At the heart of this site sits a lysine. It lies on a strand of our target, the mRNA interferase MazF from Desulfomicrobium, and our starting antibody Fv surrounds it with loops from both chains.

Here is the target: MIKRGDIFVMPFPFTDLKNAKVRPVLVLSSLPGNDCIVCMLTTQPSRSQYAVPLSPNDTKNAAVRPGLIRVDRIVTCEDRIFLKKIDELKPDKLQETLDATKTVFD

And here is the starting antibody: VH: QVQLVQSGAEVKKPGASVKVSCKASGYTFTDHTIHWVRQAPGQGLEWMGWIDPLIGRTNYTQMFQGRVTMTRDTSISTAYMEVSRLRSDDTAVYYCARGKFVPWDGEYFDVWGKGTTVTVSS VL: QSALTQPPSASGSPGQSVTISCTGTSSDVRNYDYVSWYQQHPGKAPKLMIYEASKRASGVPDRFSGSKSGNTASLTVSGLQAEDEADYYCSSNLDILTTVFGGGTKLTVL

Predicted structure:
């Protein structure tokens, strides 16, 4: 059900939901055992070569702010920590993002 | 053509349970939350909680903790809301509504069901 | 629980402008950029009029407008018409998990 390209919000720190700030994340991969590999989305500027531009036109529901996909900010988490699905990348931006993710390991 | 079609009116006795359905059409059911809102006669709108249809996660207002259960069946694009241990003050119109996400942590309700009247009387 | 306060009633004559306020306490309402407004005629479901404080929903006449200042959001109905007589609710988020409605305002067209 959860798939590559899905955009979720999750708490951070997730142990204090009442005071937690939400963080938007992009699913890069679904793993066995209900784990996911995600990377962070941000509206903060970055000069990182691993920051992929993101606009509302790059997503199915236009439910993102203009910002960056931080393909160098990768985390493994359990899917039960996700709060809500908010959007998903369109195919072209997803492919661009996956290509950029590979370059992190070059 | 986005629609939420709710089940018909119910009459229940105190202590019973009621389960209301909300069938979605015209959009991908798992892309948006479903919220439930009730309105007692002559009263305002009272938010009850939501379900994320993709992952099944729910959240309920404190008033309904332990009495409300929200579920869904993604194979038929249908959300359900059940209230147990009904009291006469649970008499209300119960609405389902589709949530639309505003980035960061906002939501608004762009499509509403027509409502299901639940009457609890002895 | 009520974090959003609306006047219980408002009124105006045809052609006039009426403004309905929605005031939050700073501790309970996270962001007034998320305020939405709903119109409800008797016996009908609510209808979205304004979202994100000031954006009109599809099909809503431009005589309906929304604004915000500080912890107060406002719905203004200009060029008041008889069909605008309804209940109006504001809504916002306390956090990602929780939504709240104002108590509602009955708008009467005189």
């Amino acid at each position: 059900m959860i798939k590559r390209g899905d955009i979720f919000v999750m708490p951070f720190p997730f142990t204090d939901l009442k005071n937690a700030k939400v963080r938007p994340v992009l699913v890069l991969s679904s793993l066995p055992g209900n784990d996911c590999i995600v990377c962070m989305l941000t509206t903060q500027p970055s000069r990182s070569q691993y920051a992929v531009p993101l606009s509302p036109n790059d997503t199915k529901n236009a439910a993102v702010r203009p910002g960056l996909i931080r393909v160098d900010r990768i985390v493994t988490c359990e899917d039960r920590i996700f709060l809500k699905k908010i959007d998903e990348l369109k195919p072209d931006k997803l492919q661009e993002t996956l290509d950029a993710t590979k370059t992190v390991f070059d | 053509q986005v629609q939420l079609v709710q089940s018909g009116a119910e009459v229940k006795k105190p202590g019973a349970s009621v389960k209301v359905s909300c069938k979605a059409s015209g959009y991908t059911f798992t892309d948006h939350t479903i919220h439930w809102v009730r309105q007692a006669p002559g009263q305002g709108l009272e938010w009850m909680g939501w379900i994320d249809p993709l992952i099944g996660r729910t959240n309920y207002t404190q008033m309904f903790q332990g009495r409300v259960t929200m579920t869904r069946d993604t194979s038929i694009s249908t959300a359900y809301m059940e209230v147990s241990r009904l009291r006469s003050d649970d008499t209300a119109v119960y609405y389902c509504a589709r949530g639309k996400f505003v980035p960061w942590d906002g939501e608004y309700f762009d499509v509403w069901g027509k409502g299901t009247t639940v009457t609890v009387s002895s | 629980q009520s974090a959003l306060t609306q006047p219980p009633s408002a009124s105006g004559s045809p052609g006039q402008s009426v403004t309905i306020s929605c005031t939050g306490t700073s501790s309970d309402v996270r962001n007034y950029d998320y305020v939405s407004w709903y119109q409800q005629h008797p016996g009908k479901a609510p209808k979205l009029m304004i979202y994100e404080a000031s954006k009109r929903a599809s099909g809503v006449p431009d005589r309906f407008s929304g604004s915000k200042s500080g912890n107060t959001a406002s719905l203004t109905v200009s060029g008041l018409q008889a069909e605008d007589e309804a209940d109006y609710y504001c809504s916002s988020n306390l956090d990602i998990l929780t939504t709240v409605f104002g108590g509602g305002t009955k708008l009467t067209v005189l």

Every structure and verdict on binding here is computed, and none has been checked by experiment. Numbering runs sequentially along each chain, without an antibody scheme.

That lysine is the target's Lys84. Heavy-chain Thr33 and Trp50 lie against it, heavy-chain Glu107 pairs with its charge, and the backbone of light-chain Ile96 hydrogen-bonds to it. Nearby, CDR-H2 covers the target's Phe8, while CDR-H3 reaches its Ala63 to Arg65 loop. Each candidate is built on the best design so far, which we call the baseline.

We begin with heavy-chain aspartate 31 to glutamate, which is predicted to diminish binding. In CDR-H1, the aspartate forms salt bridges with the target's Lys60 and Lys85, close to the like charge of its Glu88. With glutamate, the model cannot place the antibody reliably. The charge is unchanged, so perhaps the extra length fits poorly among these charged neighbours. We keep aspartate.

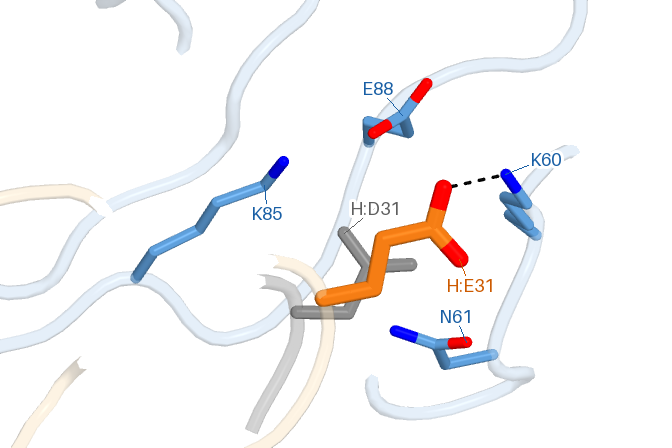
Heavy-chain aspartate 31 to glutamate, with the old side chain in gray, the new one in orange, and the target's Lys60, Lys85 and Glu88 in blue. Throughout, dashed lines are the polar contacts of just the one model drawn; the description keeps to bonds found in a majority of the models.

Next is heavy-chain arginine 57 to serine, and predicted binding is about the same. This CDR-H2 arginine hydrogen-bonds to the target's backbone at Arg80 and Phe82 and rests against Leu83. Serine bonds to the backbone of that leucine instead, and heavy-chain Asp105 gains a salt bridge to the target's Arg65. Gains and losses may cancel, and the baseline stands.

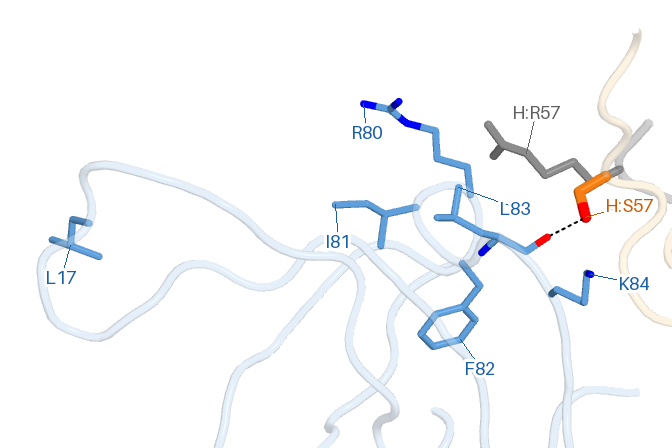
Heavy-chain arginine 57 to serine, beside the target's Arg80, Phe82 and Leu83.

Now take two swaps together, heavy-chain aspartate 52 to phenylalanine and light-chain isoleucine 96 to leucine. This candidate is predicted to bind far worse. The aspartate, in CDR-H2, hydrogen-bonds to the backbone of the target's Lys85. The isoleucine, in CDR-L3, touches the target's Val22 while its backbone holds Lys84. After the swaps, no dependable arrangement emerges. A phenyl ring cannot supply the aspartate's hydrogen bond, but we cannot separate that from the change in branching at the other position. Neither swap is kept.

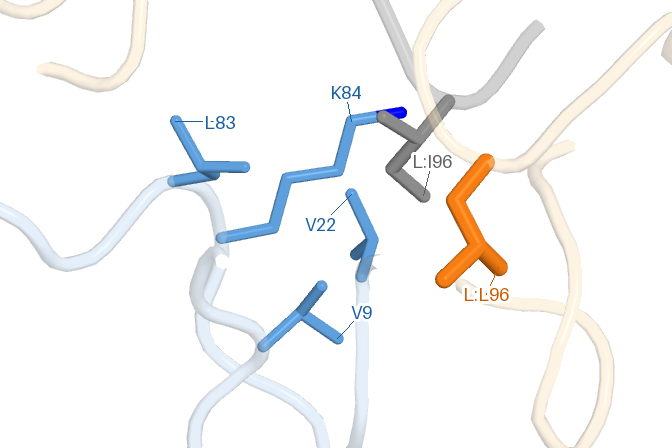
Light-chain isoleucine 96 to leucine, with the target's Val9, Val22, Leu83 and Lys84.

Changing light-chain leucine 97 to tyrosine is predicted to boost binding. The leucine, in CDR-L3, only grazes the target's Leu83, whereas tyrosine settles against it. The broad ring plausibly covers a hydrophobic side chain that was almost out of reach. Light-chain Tyr97 joins the baseline.

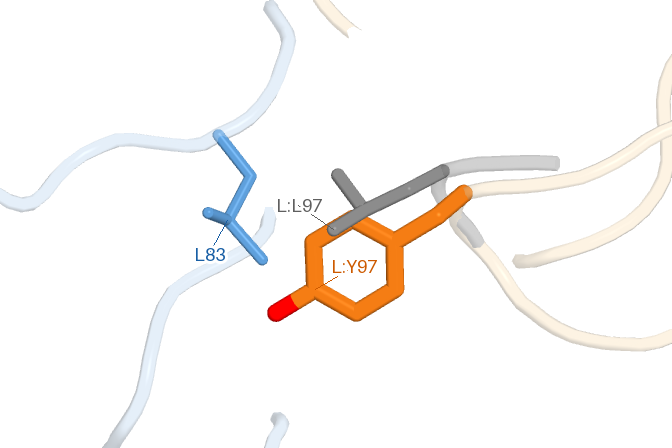
Light-chain leucine 97 to tyrosine, next to the target's Leu83.

What about heavy-chain tryptophan 104 to leucine? It is expected to reduce affinity. From CDR-H3, tryptophan spans the target's Pro24, Thr43 and Arg65, and leucine retains only the arginine. Both side chains are hydrophobic, so the size and flat shape of the indole seem to matter. Tryptophan stays.

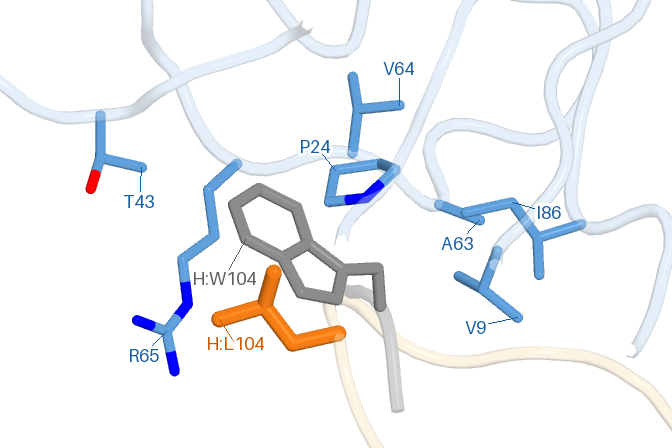
Heavy-chain tryptophan 104 to leucine, among the target's Pro24, Thr43 and Arg65.

We now combine heavy-chain glutamate 107 to threonine with light-chain tyrosine 34 to phenylalanine. By the model, this candidate is far less likely to bind. The CDR-H3 glutamate lies against the target's Lys84 in a salt bridge, and the CDR-L1 tyrosine hydrogen-bonds to the target's Arg65. With both the charge and the tyrosine hydroxyl removed, the antibody's placement becomes uncertain. Either loss could be responsible, and both swaps are dropped.

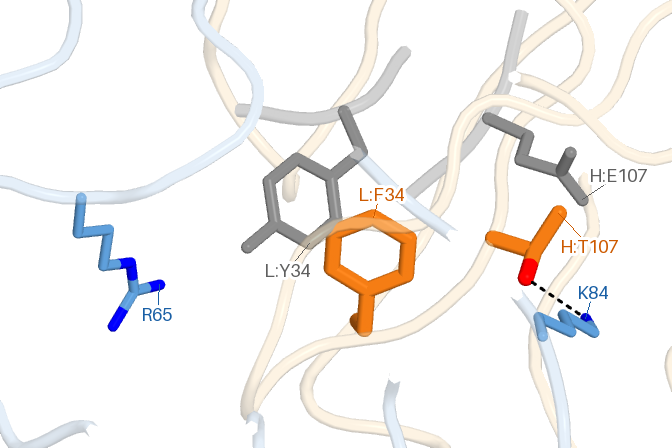
Heavy-chain glutamate 107 to threonine and light-chain tyrosine 34 to phenylalanine, with the target's Arg65 and Lys84.

Another pair, heavy-chain threonine 33 to aspartate and heavy-chain proline 103 to tyrosine, is predicted to diminish binding. In CDR-H1, aspartate preserves threonine's contact with the target's Lys84 and adds a salt bridge. In CDR-H3, proline lies along the target's Ala63, Val64 and Arg65, and tyrosine loses the alanine. The ring may be too bulky, or burying another acid may cost more than it returns. An added salt bridge evidently guarantees nothing, and the baseline is unchanged.

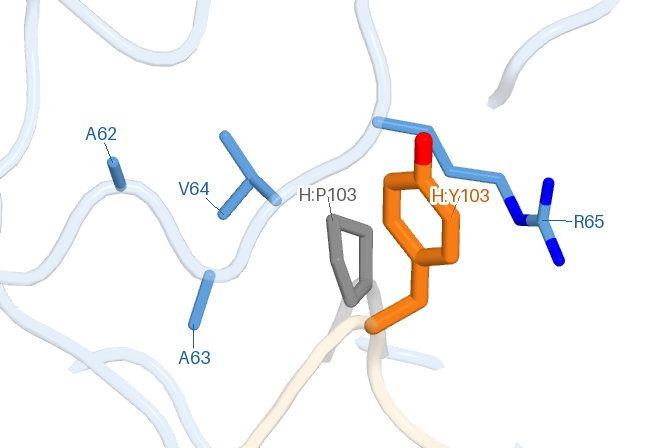
Heavy-chain proline 103 to tyrosine, by the target's Ala63, Val64 and Arg65.

Then comes heavy-chain proline 103 to aspartate, which is expected to enhance affinity. The new residue still touches the target's Arg65, and its backbone now hydrogen-bonds to that of the target's Ala63. Heavy-chain Trp104 also gains a backbone bond to that alanine and contact with the target's Val64, while heavy-chain Asp105 pairs with Arg65. Proline has no amide hydrogen and restricts the backbone, so a small polar replacement may let the two loops align. We carry this swap forward.

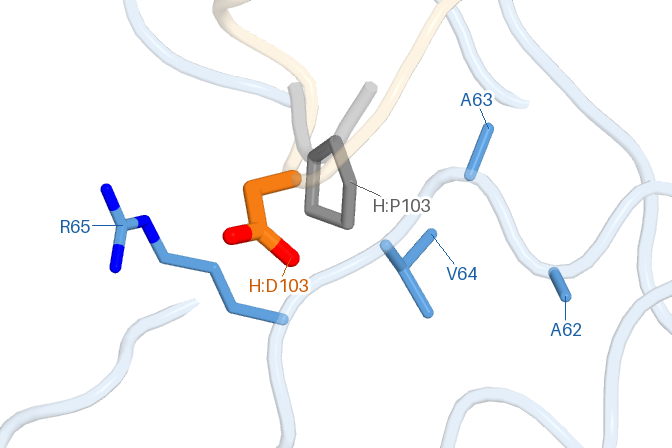
Heavy-chain proline 103 to aspartate, alongside the target's Ala63, Val64 and Arg65.

With heavy-chain aspartate 31 to tyrosine and heavy-chain glutamate 107 to tyrosine, the antibody is predicted to bind much worse. These acids pair with the target's Lys60, Lys85 and Lys84, and with neutral rings in their place the model finds no convincing complex. Lost charge pairing is a likely cause, although added bulk may contribute and neither swap is isolated. Both acids remain.

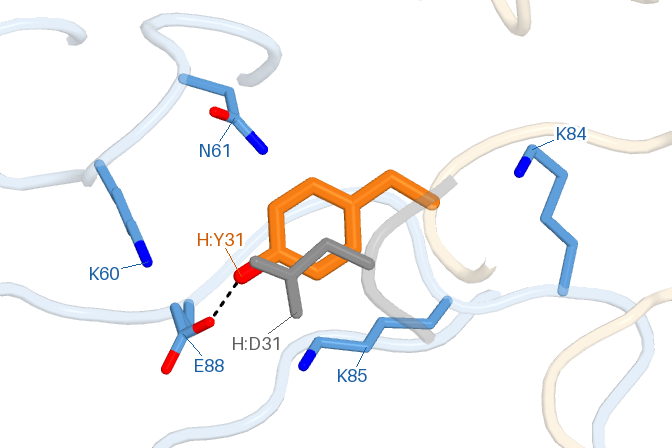
Heavy-chain aspartate 31 to tyrosine, near the target's Lys60, Lys85 and Glu88.

Swapping heavy-chain leucine 54 to methionine leaves expected affinity essentially unchanged. Either side chain reaches from CDR-H2 to the target's Met1, Ile2, Phe8 and Lys85. Heavy-chain Asp52 also comes against the target's Lys84, without evident benefit. This patch appears to accept either of these similarly sized hydrophobic residues, and we stay with leucine.

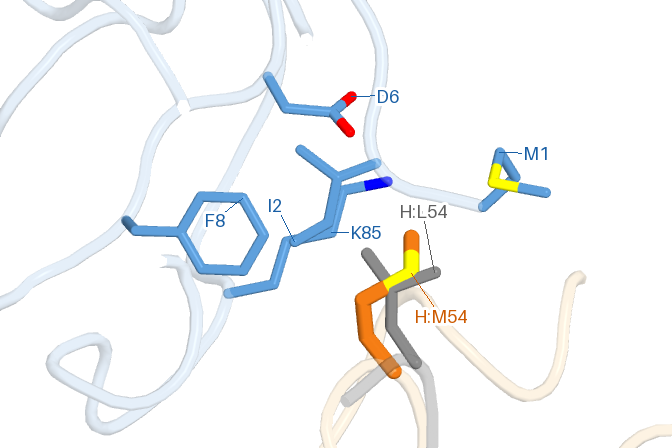
Heavy-chain leucine 54 to methionine, with the target's Met1, Ile2, Phe8 and Lys85.

Consider heavy-chain isoleucine 55 to leucine together with heavy-chain aspartate 103 to asparagine. This candidate is more likely to bind, by the model. In CDR-H2, leucine keeps isoleucine's contacts with the target's Ile2, Phe8 and Phe82 and extends to Leu83 and Lys84, although heavy-chain Leu54 lets go of the target's Ile2. Asparagine keeps the backbone bond to the target's Ala63 and still leans on Arg65, to which its backbone now hydrogen-bonds as well. Either swap could explain the gain, and both enter the baseline.

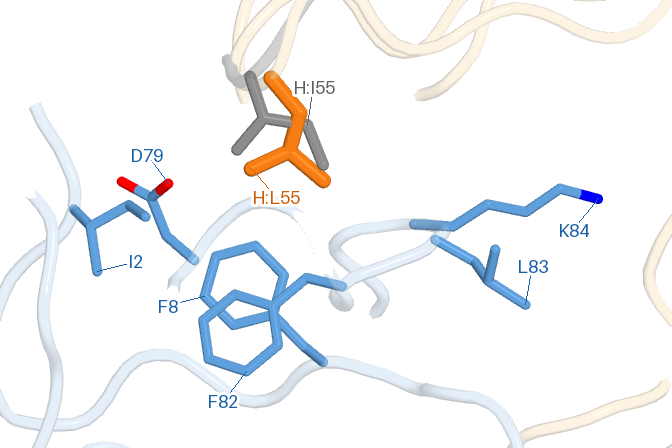
Heavy-chain isoleucine 55 to leucine, among the target's Ile2, Phe8, Phe82, Leu83 and Lys84.

Pairing heavy-chain threonine 30 to tyrosine with heavy-chain aspartate 105 to methionine is expected to reduce affinity. In CDR-H1, tyrosine merely brushes the target's Lys85, as threonine does. The CDR-H3 aspartate has only faint contact with the target's Val22 and Arg65 in this baseline. Methionine sits more fully on that valine, but light-chain Ile96 loses contact with the target's Leu83. Methionine may be disturbing its neighbour, though the contacts do not settle the cause. We keep neither swap.

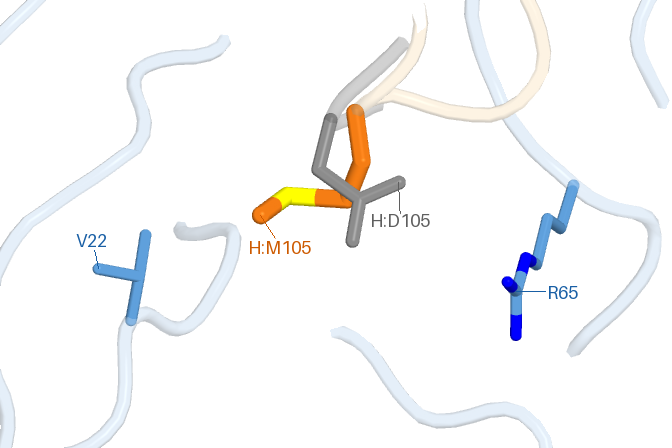
Heavy-chain aspartate 105 to methionine, beside the target's Val22 and Arg65.

For heavy-chain threonine 30 to aspartate, predicted binding holds about level. Threonine skims the target's Lys85, and aspartate skims both that lysine and the target's Met1 without forming a salt bridge. Elsewhere, heavy-chain Asp105 comes to rest on the target's Val22. The swapped position is probably too peripheral for the charge to help, so threonine stays.

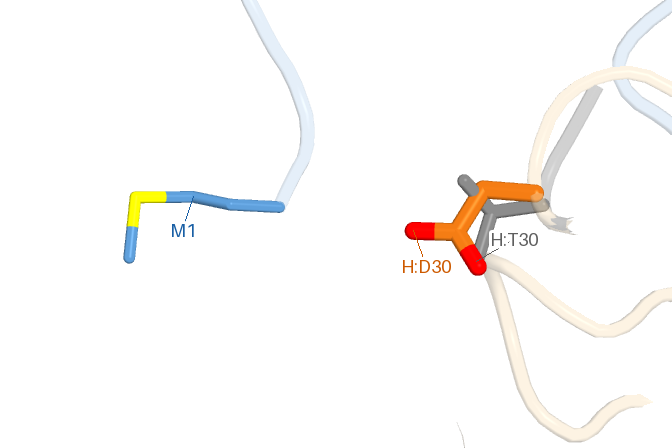
Heavy-chain threonine 30 to aspartate, near the target's Met1.

Turning to heavy-chain glutamate 107 to lysine, we get a candidate predicted to bind far worse. Glutamate offers the target's Lys84 an opposite charge, whereas lysine brings a like one, and the model no longer settles on a bound position. Repulsion is a reasonable inference. The candidates carrying threonine or tyrosine here fare similarly, albeit with other swaps, which suggests that the salt bridge itself matters. Glutamate is retained.

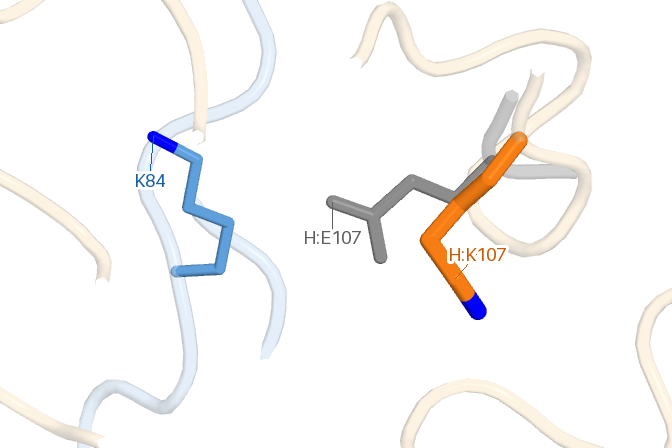
Heavy-chain glutamate 107 to lysine, with the target's Lys84.

Now take heavy-chain phenylalanine 101 to tyrosine with light-chain tyrosine 34 to threonine. Together they are predicted to diminish binding sharply. In CDR-H3, the new tyrosine keeps phenylalanine's contacts with the target's Lys84 and Ile86 and adds a hydrogen bond to the lysine. The light-chain threonine, however, loses the bond to the target's Arg65 and finds no lasting partner, while heavy-chain Trp104 slips off the target's Thr42. These losses may outweigh the new bond, but the added hydroxyl could itself be unwelcome. Neither swap goes forward.

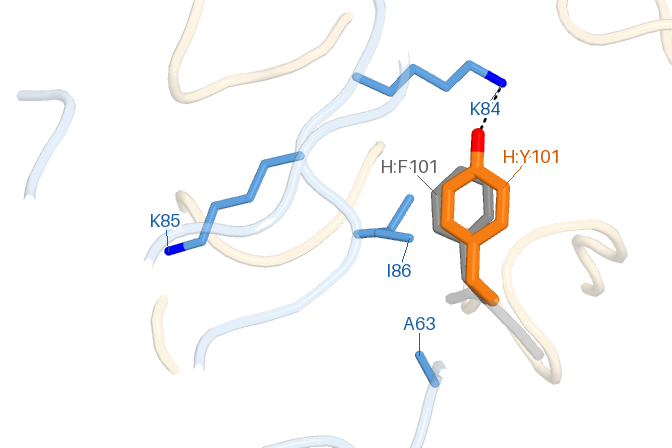
Heavy-chain phenylalanine 101 to tyrosine, by the target's Lys84 and Ile86.

The best design overall therefore carries light-chain leucine 97 to tyrosine, heavy-chain isoleucine 55 to leucine, and heavy-chain proline 103 to asparagine, by way of aspartate. It is predicted to bind far better than the starting antibody, with a confidently modelled interface.

Here is its sequence: VH: QVQLVQSGAEVKKPGASVKVSCKASGYTFTDHTIHWVRQAPGQGLEWMGWIDPLLGRTNYTQMFQGRVTMTRDTSISTAYMEVSRLRSDDTAVYYCARGKFVNWDGEYFDVWGKGTTVTVSS VL: QSALTQPPSASGSPGQSVTISCTGTSSDVRNYDYVSWYQQHPGKAPKLMIYEASKRASGVPDRFSGSKSGNTASLTVSGLQAEDEADYYCSSNLDIYTTVFGGGTKLTVL

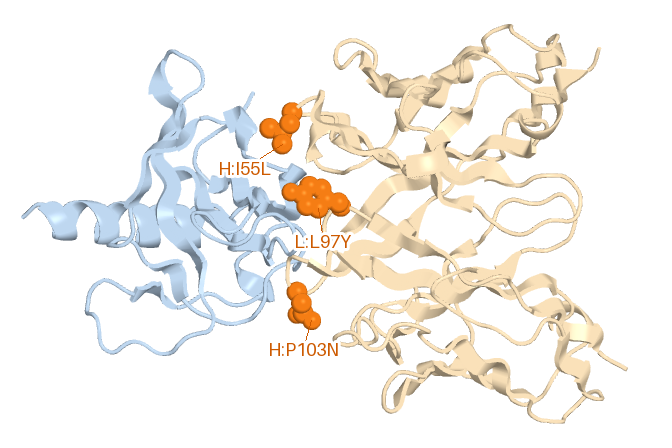
The whole final complex, with the target in pale blue, the antibody in pale orange, and the side chains that differ from the start as orange spheres.

So what does this target want? The predictions favor acids facing its lysines: heavy-chain Glu107 for Lys84, and the short heavy-chain Asp31 for Lys60 and Lys85. They favor hydrophobic cover around these, with leucine or methionine at heavy-chain 54 and leucine at heavy-chain 55 over the target's Phe8, tryptophan at heavy-chain 104, and tyrosine at light-chain 97 on the target's Leu83. At heavy-chain 103, they favor a small polar residue whose backbone can pair with the target's Ala63.

They argue against reversing the charge at heavy-chain 107, lengthening the acid at heavy-chain 31, or shrinking heavy-chain Trp104. Keeping the hydrogen bonds of heavy-chain Asp52 and light-chain Tyr34 also looks prudent, though that advice, like the preference for heavy-chain Leu55, rests on paired swaps.